A binder for this site on a TfoX/Sxy family protein has to cover methionine and aromatic side chains, spread over strands and loops, while accommodating the arginines and lysines among them. The chemical problem is to bury nonpolar surface without leaving polar groups stranded.

The target sequence is: MAWQKSSPEVIAQFDGAVPSDSRVERRKMFGYPAAFVGGRLFASLYRDGIVLKLPAADRESLSREHGAKAFEPVPGRSMGEFLVLPKALVDDPAVLRKWLVRALDHVASLAGVKDGTARRKAGKSKSPARQKIRRRPARPG

The starting design, an 83-residue minibinder, is: SEAEAERFIRGMVRFMLKHQDQFENGEDLFRDVRTLAENMDGVDEDLTERVLEAAIEEAKPKFRAGMRRSLRRYRRERRRRQQ

This is the structural model for those sequences.
């Protein structure tokens, strides 16, 4: 495994395509630009590639249709559900963004992070995010 | 297998530690080791904790205090989830 800096081009491609979804945290992972949801990594640069955590069906389709390979930070050893996104898909901004959103949704689902979904957990004193629909609050009193 | 997952995660963490001078502080180093372990298939919370403990032992002294604070926080989070 050899550490090597990402090119400015792929950094710009990644940074421009990462969703501006409020659930997304952007931070470095071992010096590479990366994106997290619910504290879990869903996308990262590695050298000049972009790796995404995707469901098995998506990984199989990308492998079959575009020759995508499992992410192997050490030759012969793949990292979980991470796939290296083929350059042709990276080079198309709309396509890259689509796959980043797919990875975001997949990992958010695994982490139980959903936007705006009610959670029936601890007794309710924890998240009273009340946003009334409002009529102007013209109350007597 | 479990043994394969353990060998793999320990090898990757050792590589990160070989390059630990890239980090500004122990909290960042700890966080990245934790993120790697938590995203690796076959690595459960027990193995994650052991990997984090080993990383502290192998880290340079300047990082250890921050990493130990982070480990205490990780252990508290884990206990809370087990309730």
């Amino acid at each position: 495994m050899a550490w090597q800096k990402s090119s400015p081009e792929v950094i710009a491609q990644f940074d421009g395509a990462v969703p501006s979804d409020s659930r997304v945290e952007r931070r470095k992972m071992f010096g590479y630009p990366a994106a997290f949801v619910g504290g879990r990594l869903f996308a990262s640069l590695y050298r000049d590639g972009i790796v995404l955590k995707l469901p098995a069906a998506d990984r199989e389709s990308l492998s079959r249709e575009h020759g995508a390979k499992a992410f192997e930070p050490v030759p012969g050893r793949s990292m979980g559900e991470f796939l290296v996104l083929p350059k042709a898909l990276v080079d198309d901004p709309a396509v890259l963004r689509k796959w980043l959103v797919r990875a975001l949704d997949h990992v958010a689902s695994l982490a139980g992070v959903k936007d705006g979904t009610a959670r029936r957990k601890a007794g309710k004193s924890k998240s009273p995010a009340r946003q009334k629909i409002r009529r102007r609050p013209a109350r007597p009193g | 297998s479990e043994a394969e997952a353990e060998r793999f995660i320990r090898g990757m963490v050792r590589f990160m530690l070989k390059h630990q001078d890239q980090f500004e502080n122990g909290e960042d180093l700890f966080r990245d080791v934790r993120t790697l372990a938590e995203n690796m298939d076959g690595v459960d919370e027990d193995l994650t904790e052991r990997v984090l403990e080993a990383a502290i032992e192998e880290a340079k002294p300047k990082f250890r205090a921050g990493m130990r604070r982070s480990l205490r926080r990780y252990r508290r989070e884990r206990r809370r989830r087990q309730q």

All structures and binding changes described here come from a prediction model, and none has been measured. At the outset, the binder's first helix sets Phe8 against the target's Val74 and Arg77, and Phe15 against the target's N-terminus and Phe30. From the second helix, Asp32, Thr35, Leu36 and Asn39 span the target's Met29, Leu41, Met79 and Phe82. Each round alters the template, the best design so far, and is judged against it. Substitutions always refer to the binder.

If Gln22Tyr/Leu36His is made in the first round, binding is likely to be poorer. Tyr22, in the first helix, meets the same target residues as the glutamine, Trp3 and Phe30. His36 retains the leucine's contact with the target's Met79 and adds Met29, and the binder shifts. A polar ring may sit poorly between methionines, although either substitution could be responsible.

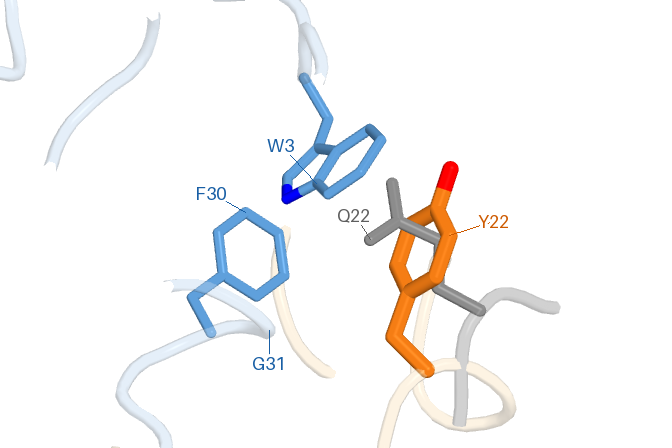
Gln22Tyr near the target's Trp3, Phe30 and Gly31, with the old side chain in gray, the new one in orange and target residues in blue. Only one of the repeated predictions is pictured each time, with dashes for its possible hydrogen bonds; the description keeps to bonds found in a majority of the models.

With Arg31Trp/Thr35Phe, the binder is predicted to grip the target less well. Arg31, in the second helix, lies near the like charge of the target's Arg27. Tryptophan removes that pairing, reaches the target's Met29, Phe36 and Arg40, and hydrogen-bonds to the backbone of its Gly39. Phe35 extends to the target's Met79 and Phe82, while the binder's Asp32 gains a salt bridge to Arg27. These gains do not explain the decline, though the shifted pose suggests that the rings are awkward to accommodate.

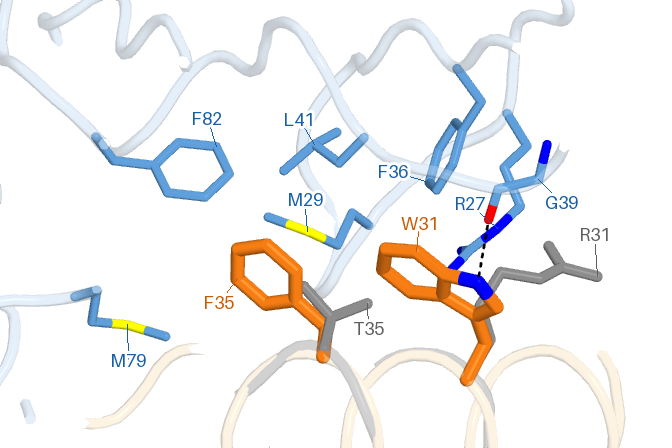
Arg31Trp/Thr35Phe among the target's Arg27, Met29, Phe36 and Phe82, with the old binder laid onto the new pose.

With Phe8Tyr/Asn39Lys, predicted affinity falls sharply. No reliable complex emerges, so only the former contacts can guide interpretation. Tyrosine adds a hydroxyl to a ring that rested on the target's Val74 and Arg77. Lysine replaces a neutral amide beside the target's Met79 and Phe82, bringing positive charge near its Lys53. Either could be costly.

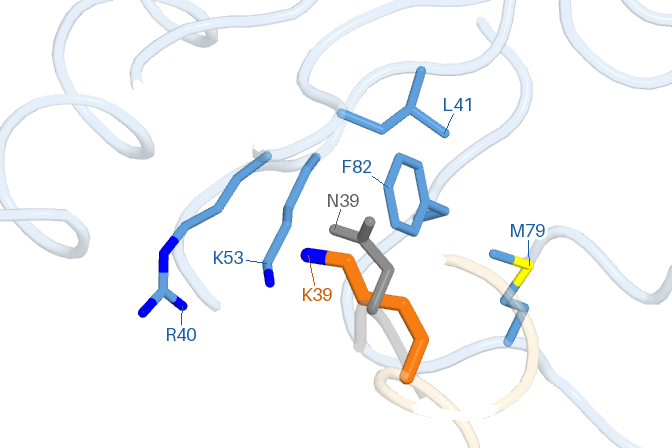
Asn39Lys with the target's Lys53, Met79 and Phe82.

With Phe15Leu/Asn39Leu, the binder likely ranks below the template. Whereas Phe15 spans the target's Met1, Ala2, Trp3 and Phe30, leucine only grazes Met1. Leu39 keeps the target's Phe82 but lets go of Met79, and in the altered pose the binder's Phe23 leaves Phe30. Loss of the broad aromatic face at position 15 is a plausible cause, though not an isolated one.

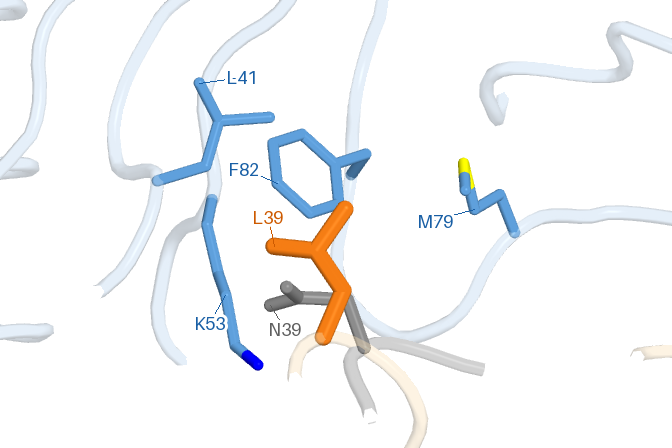
Asn39Leu beside the target's Leu41, Lys53, Met79 and Phe82.

If Leu36Met/Asp41Gln is made, binding is expected to be comparable, and the template stands. Methionine preserves the leucine's nonpolar contact with the target's Met79. In the loop after the second helix, Asp41 brushes the target's Gly80, and glutamine instead brushes Ser78. The pose moves, but little changes in the chemistry of the interface.

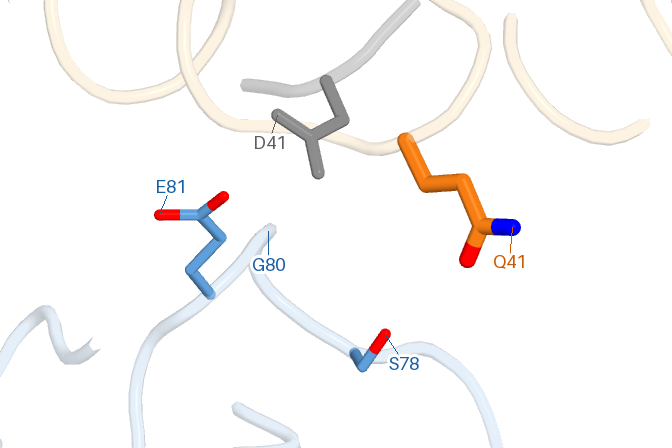
Asp41Gln near the target's Ser78, Gly80 and Glu81.

With Arg7Leu/Thr35Tyr, the modelled grip on the target is far weaker, and the binder cannot be placed with confidence. Arg7, in the first helix, has no persistent target contact, whereas Thr35 fits against the target's Met29 and Leu41. Crowding by the tyrosine ring is the more direct inference, although an indirect effect of Leu7 remains possible.

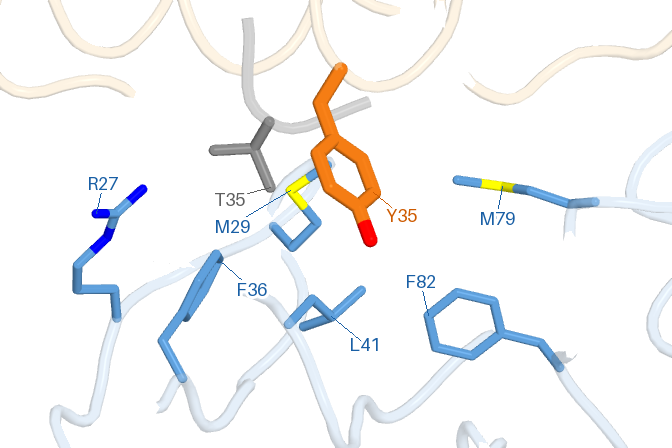
Thr35Tyr amid the target's Met29, Phe36, Leu41 and Phe82.

With Thr35Ile/Asn39Gln, the computed affinity stays about where it was, and neither substitution is retained. Isoleucine keeps the target's Met29 and exchanges Leu41 for Phe36, while glutamine keeps Phe82 and loses Met79. As the binder shifts, its Asp32 forms a salt bridge with the target's Arg27. Both substitutions are conservative, preserving a β-branched side chain and an amide respectively, which may explain the tolerance.

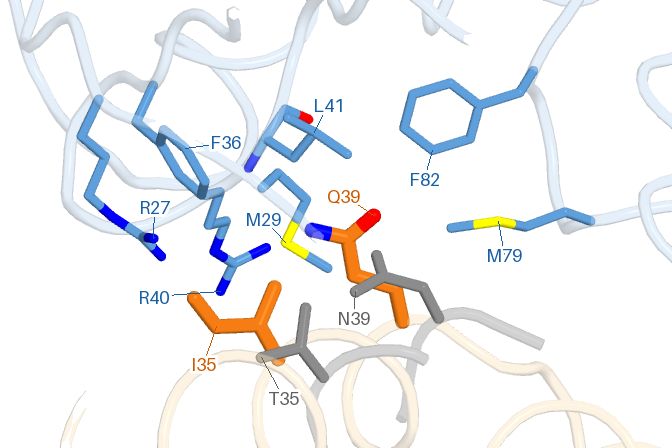
Thr35Ile/Asn39Gln with the target's Met29, Phe36, Met79 and Phe82.

With Asn39Trp, the binder likely ranks far below the template. The asparagine's contacts with the target's Met79 and Phe82 give way to a complex too uncertain to interpret. Here the effect belongs to a single substitution, and it suggests that this position lacks room for an indole, however hydrophobic its neighbours.

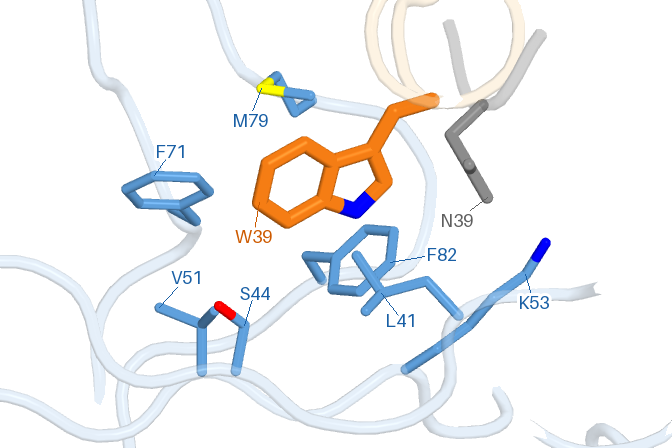
Asn39Trp surrounded by the target's Leu41, Lys53, Phe71, Met79 and Phe82.

If Met40Ala is made, binding is likely to be better, and this variant becomes the template. Met40, in the loop following the second helix, makes only glancing contact with the target's Met79, and alanine makes no lasting contact. The binder resettles so that its Phe8 reaches Met79, while its Met12 leaves the target's Met1. Trimming a flexible side chain may allow a more favorable seating.

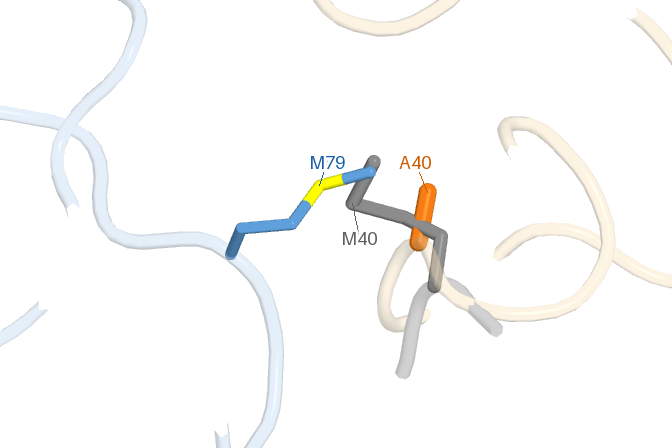
Met40Ala next to the target's Met79.

With Met12Leu/Asp32Pro, the binder is predicted to hold the target much less well, and no dependable pose is found. Met12, in the first helix, rests on the target's Pro73. Asp32 lies against the target's Met29 and hydrogen-bonds to the backbone of Phe30. Proline lacks the carboxylate and can distort a helix, making it the likelier culprit, though the branched Leu12 may contribute.

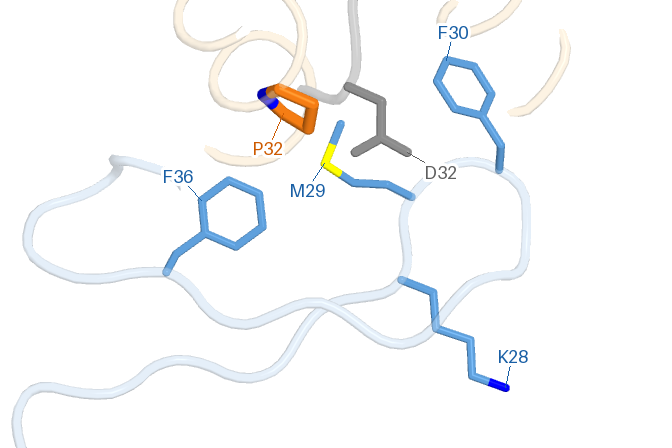
Asp32Pro opposite the target's Lys28, Met29 and Phe30.

With Glu4Lys, predicted affinity is essentially unchanged, so the glutamate stays. Either side chain, at the start of the first helix, only skims the target's Arg77, which probably explains why charge reversal matters so little. New contacts from the binder's Phe8 to the target's Pro73, and from Phe15 to Ala2 and Trp3, bring no evident benefit.

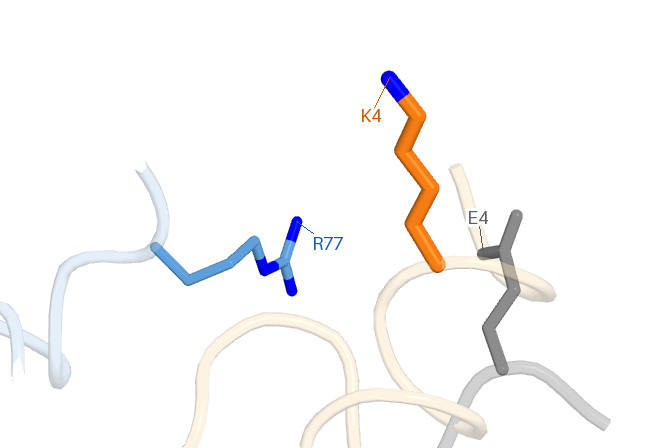
Glu4Lys near the target's Arg77.

With Lys18Glu/Phe23Glu, the binder likely ranks far above the template, and both substitutions are carried forward. Position 18, in the first helix, has no stable target contact before or after. In the following loop, Glu23 maintains the phenylalanine's contact with the target's Phe30 and adds a hydrogen bond to its backbone. The binder's Gln22, Leu29 and Asp32 close around Phe30, while Phe15 and His19 withdraw from it and Asp32 loses its backbone bond. Glutamate may succeed by serving both ring and backbone, but the charge reversal at position 18 could share the credit.

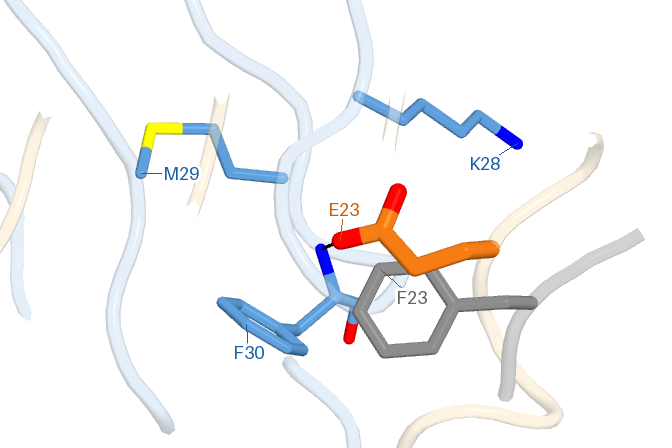
Phe23Glu with the target's Lys28, Met29 and Phe30.

If Thr35Phe/Leu36Met is made, binding is expected to be much poorer. Phe35 adds the target's Phe82 to the threonine's partners, Met29 and Leu41. Leu36, which in this template touches the target's Phe30, gives way to a methionine facing Met79. The binder's Leu29 and Asp32 also stop nestling against Phe30, although Phe15, His19 and the Asp32 hydrogen bond return. Since Met36 was tolerated earlier, suspicion falls on the ring at position 35, with the caveat that the template has changed.

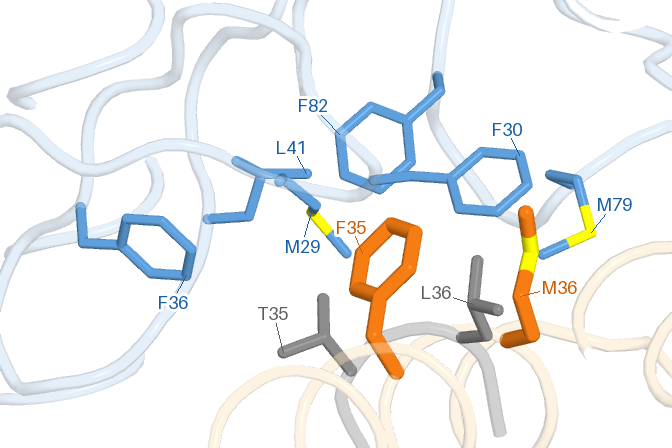
Thr35Phe/Leu36Met among the target's Met29, Phe30, Leu41, Met79 and Phe82.

With Phe15Tyr/Glu23Asp, the predicted grip weakens greatly. Phe15 lies against the target's Met1 and Ala2, whereas tyrosine hydrogen-bonds to the backbone from Met1 to Trp3 and leans on Trp3. Asp23 loses all steady contact with the target's Phe30, and the binder's Gln22 disengages too. The binder's Asp32 and Val33 gain contacts with Phe30, apparently without compensating. Aspartate may simply be a methylene too short, though the tyrosine's effect cannot be separated.

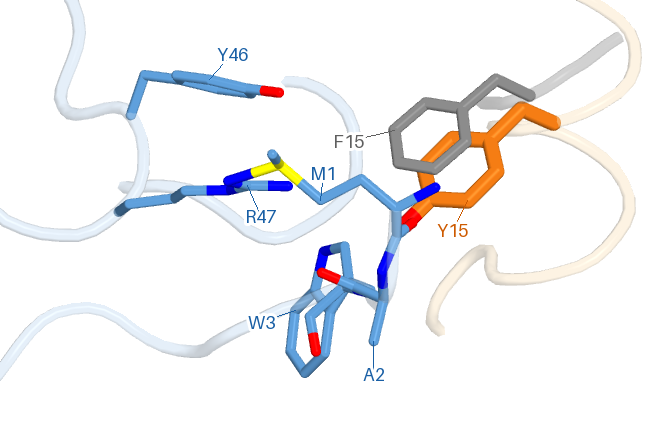
Phe15Tyr beside the target's Met1, Ala2, Trp3 and Tyr46.

With His19Glu/Thr35His, modelled affinity drops steeply. Glu19, in the first helix, keeps the histidine's contact with the target's Trp3 and adds a hydrogen bond to it. His35 trades the target's Leu41 for Phe36, and the binder moves. Despite gains elsewhere, its Asn39 loses both Phe82 and a hydrogen bond to the target's Lys53, and its Arg31 leaves Arg27. A ring at position 35 again appears to unsettle the second helix, although Glu19 may also be at fault.

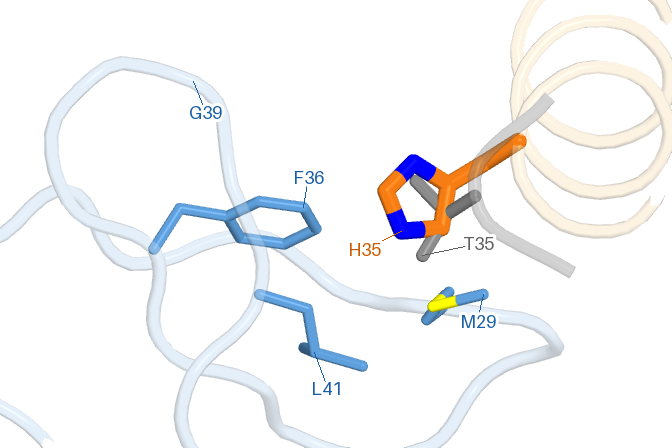
Thr35His with the target's Met29, Phe36, Gly39 and Leu41.

With Ala5Asn/Arg14Asp, the binder likely ranks above the template and replaces it. Neither original first-helix residue has a steady target contact; Asn5 just reaches the target's Arg77, and Asp14 remains unengaged. The binder's Phe15 gains the target's Phe30, Tyr46 and Pro73, while Phe8 leaves Met79, Met12 leaves Pro73 and Met16 leaves Phe30. The benefit seems indirect, and the contacts do not establish its cause.

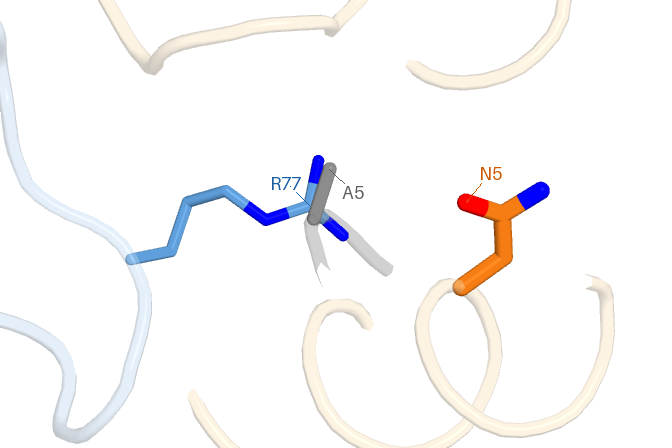
Ala5Asn near the target's Arg77, with the old binder laid onto the new pose.

The best design overall therefore carries Ala5Asn/Arg14Asp/Lys18Glu/Phe23Glu/Met40Ala. It has a confidently modelled interface and is predicted to bind far better than the starting design.

Its sequence is: SEAENERFIRGMVDFMLEHQDQEENGEDLFRDVRTLAENADGVDEDLTERVLEAAIEEAKPKFRAGMRRSLRRYRRERRRRQQ

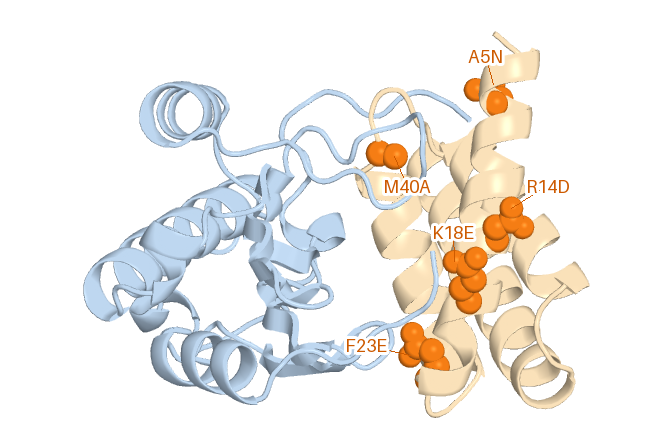
The whole final complex, with the target in pale blue, the binder in pale orange and side chains that differ from the start as orange spheres.

The predictions favor a binder that surrounds the target's Phe30 and satisfies its backbone. Binder residues Phe15, His19, Gln22, Leu29, Val33 and Leu36 enclose that residue, while Glu23 and Asp32 supply the hydrogen bonds. Position 23 appears to need the reach of glutamate, and proline at 32 is best avoided. Phenylalanine is the preferred choice at 15 and at 8, where it meets the target's Val74 and Arg77. At the margins, the binder's Glu18 bonds to the backbone of the target's Met1, and its Asp41 to the target's loop around Ser78.

Along the second helix, the predictions favor modest size: threonine or isoleucine at 35 against the target's Met29, leucine at 36, an amide at 39 near the target's Lys53 and Phe82, and alanine at 40. Every variant with a ring at 35 is predicted to bind worse, as are those with tryptophan, lysine or leucine at 39. Acidic residues at 14 and 18 accompany predicted gains, although most of these preferences rest on paired substitutions and remain inferences. Above all, the predictions discourage adding bulk merely because the target surface is hydrophobic.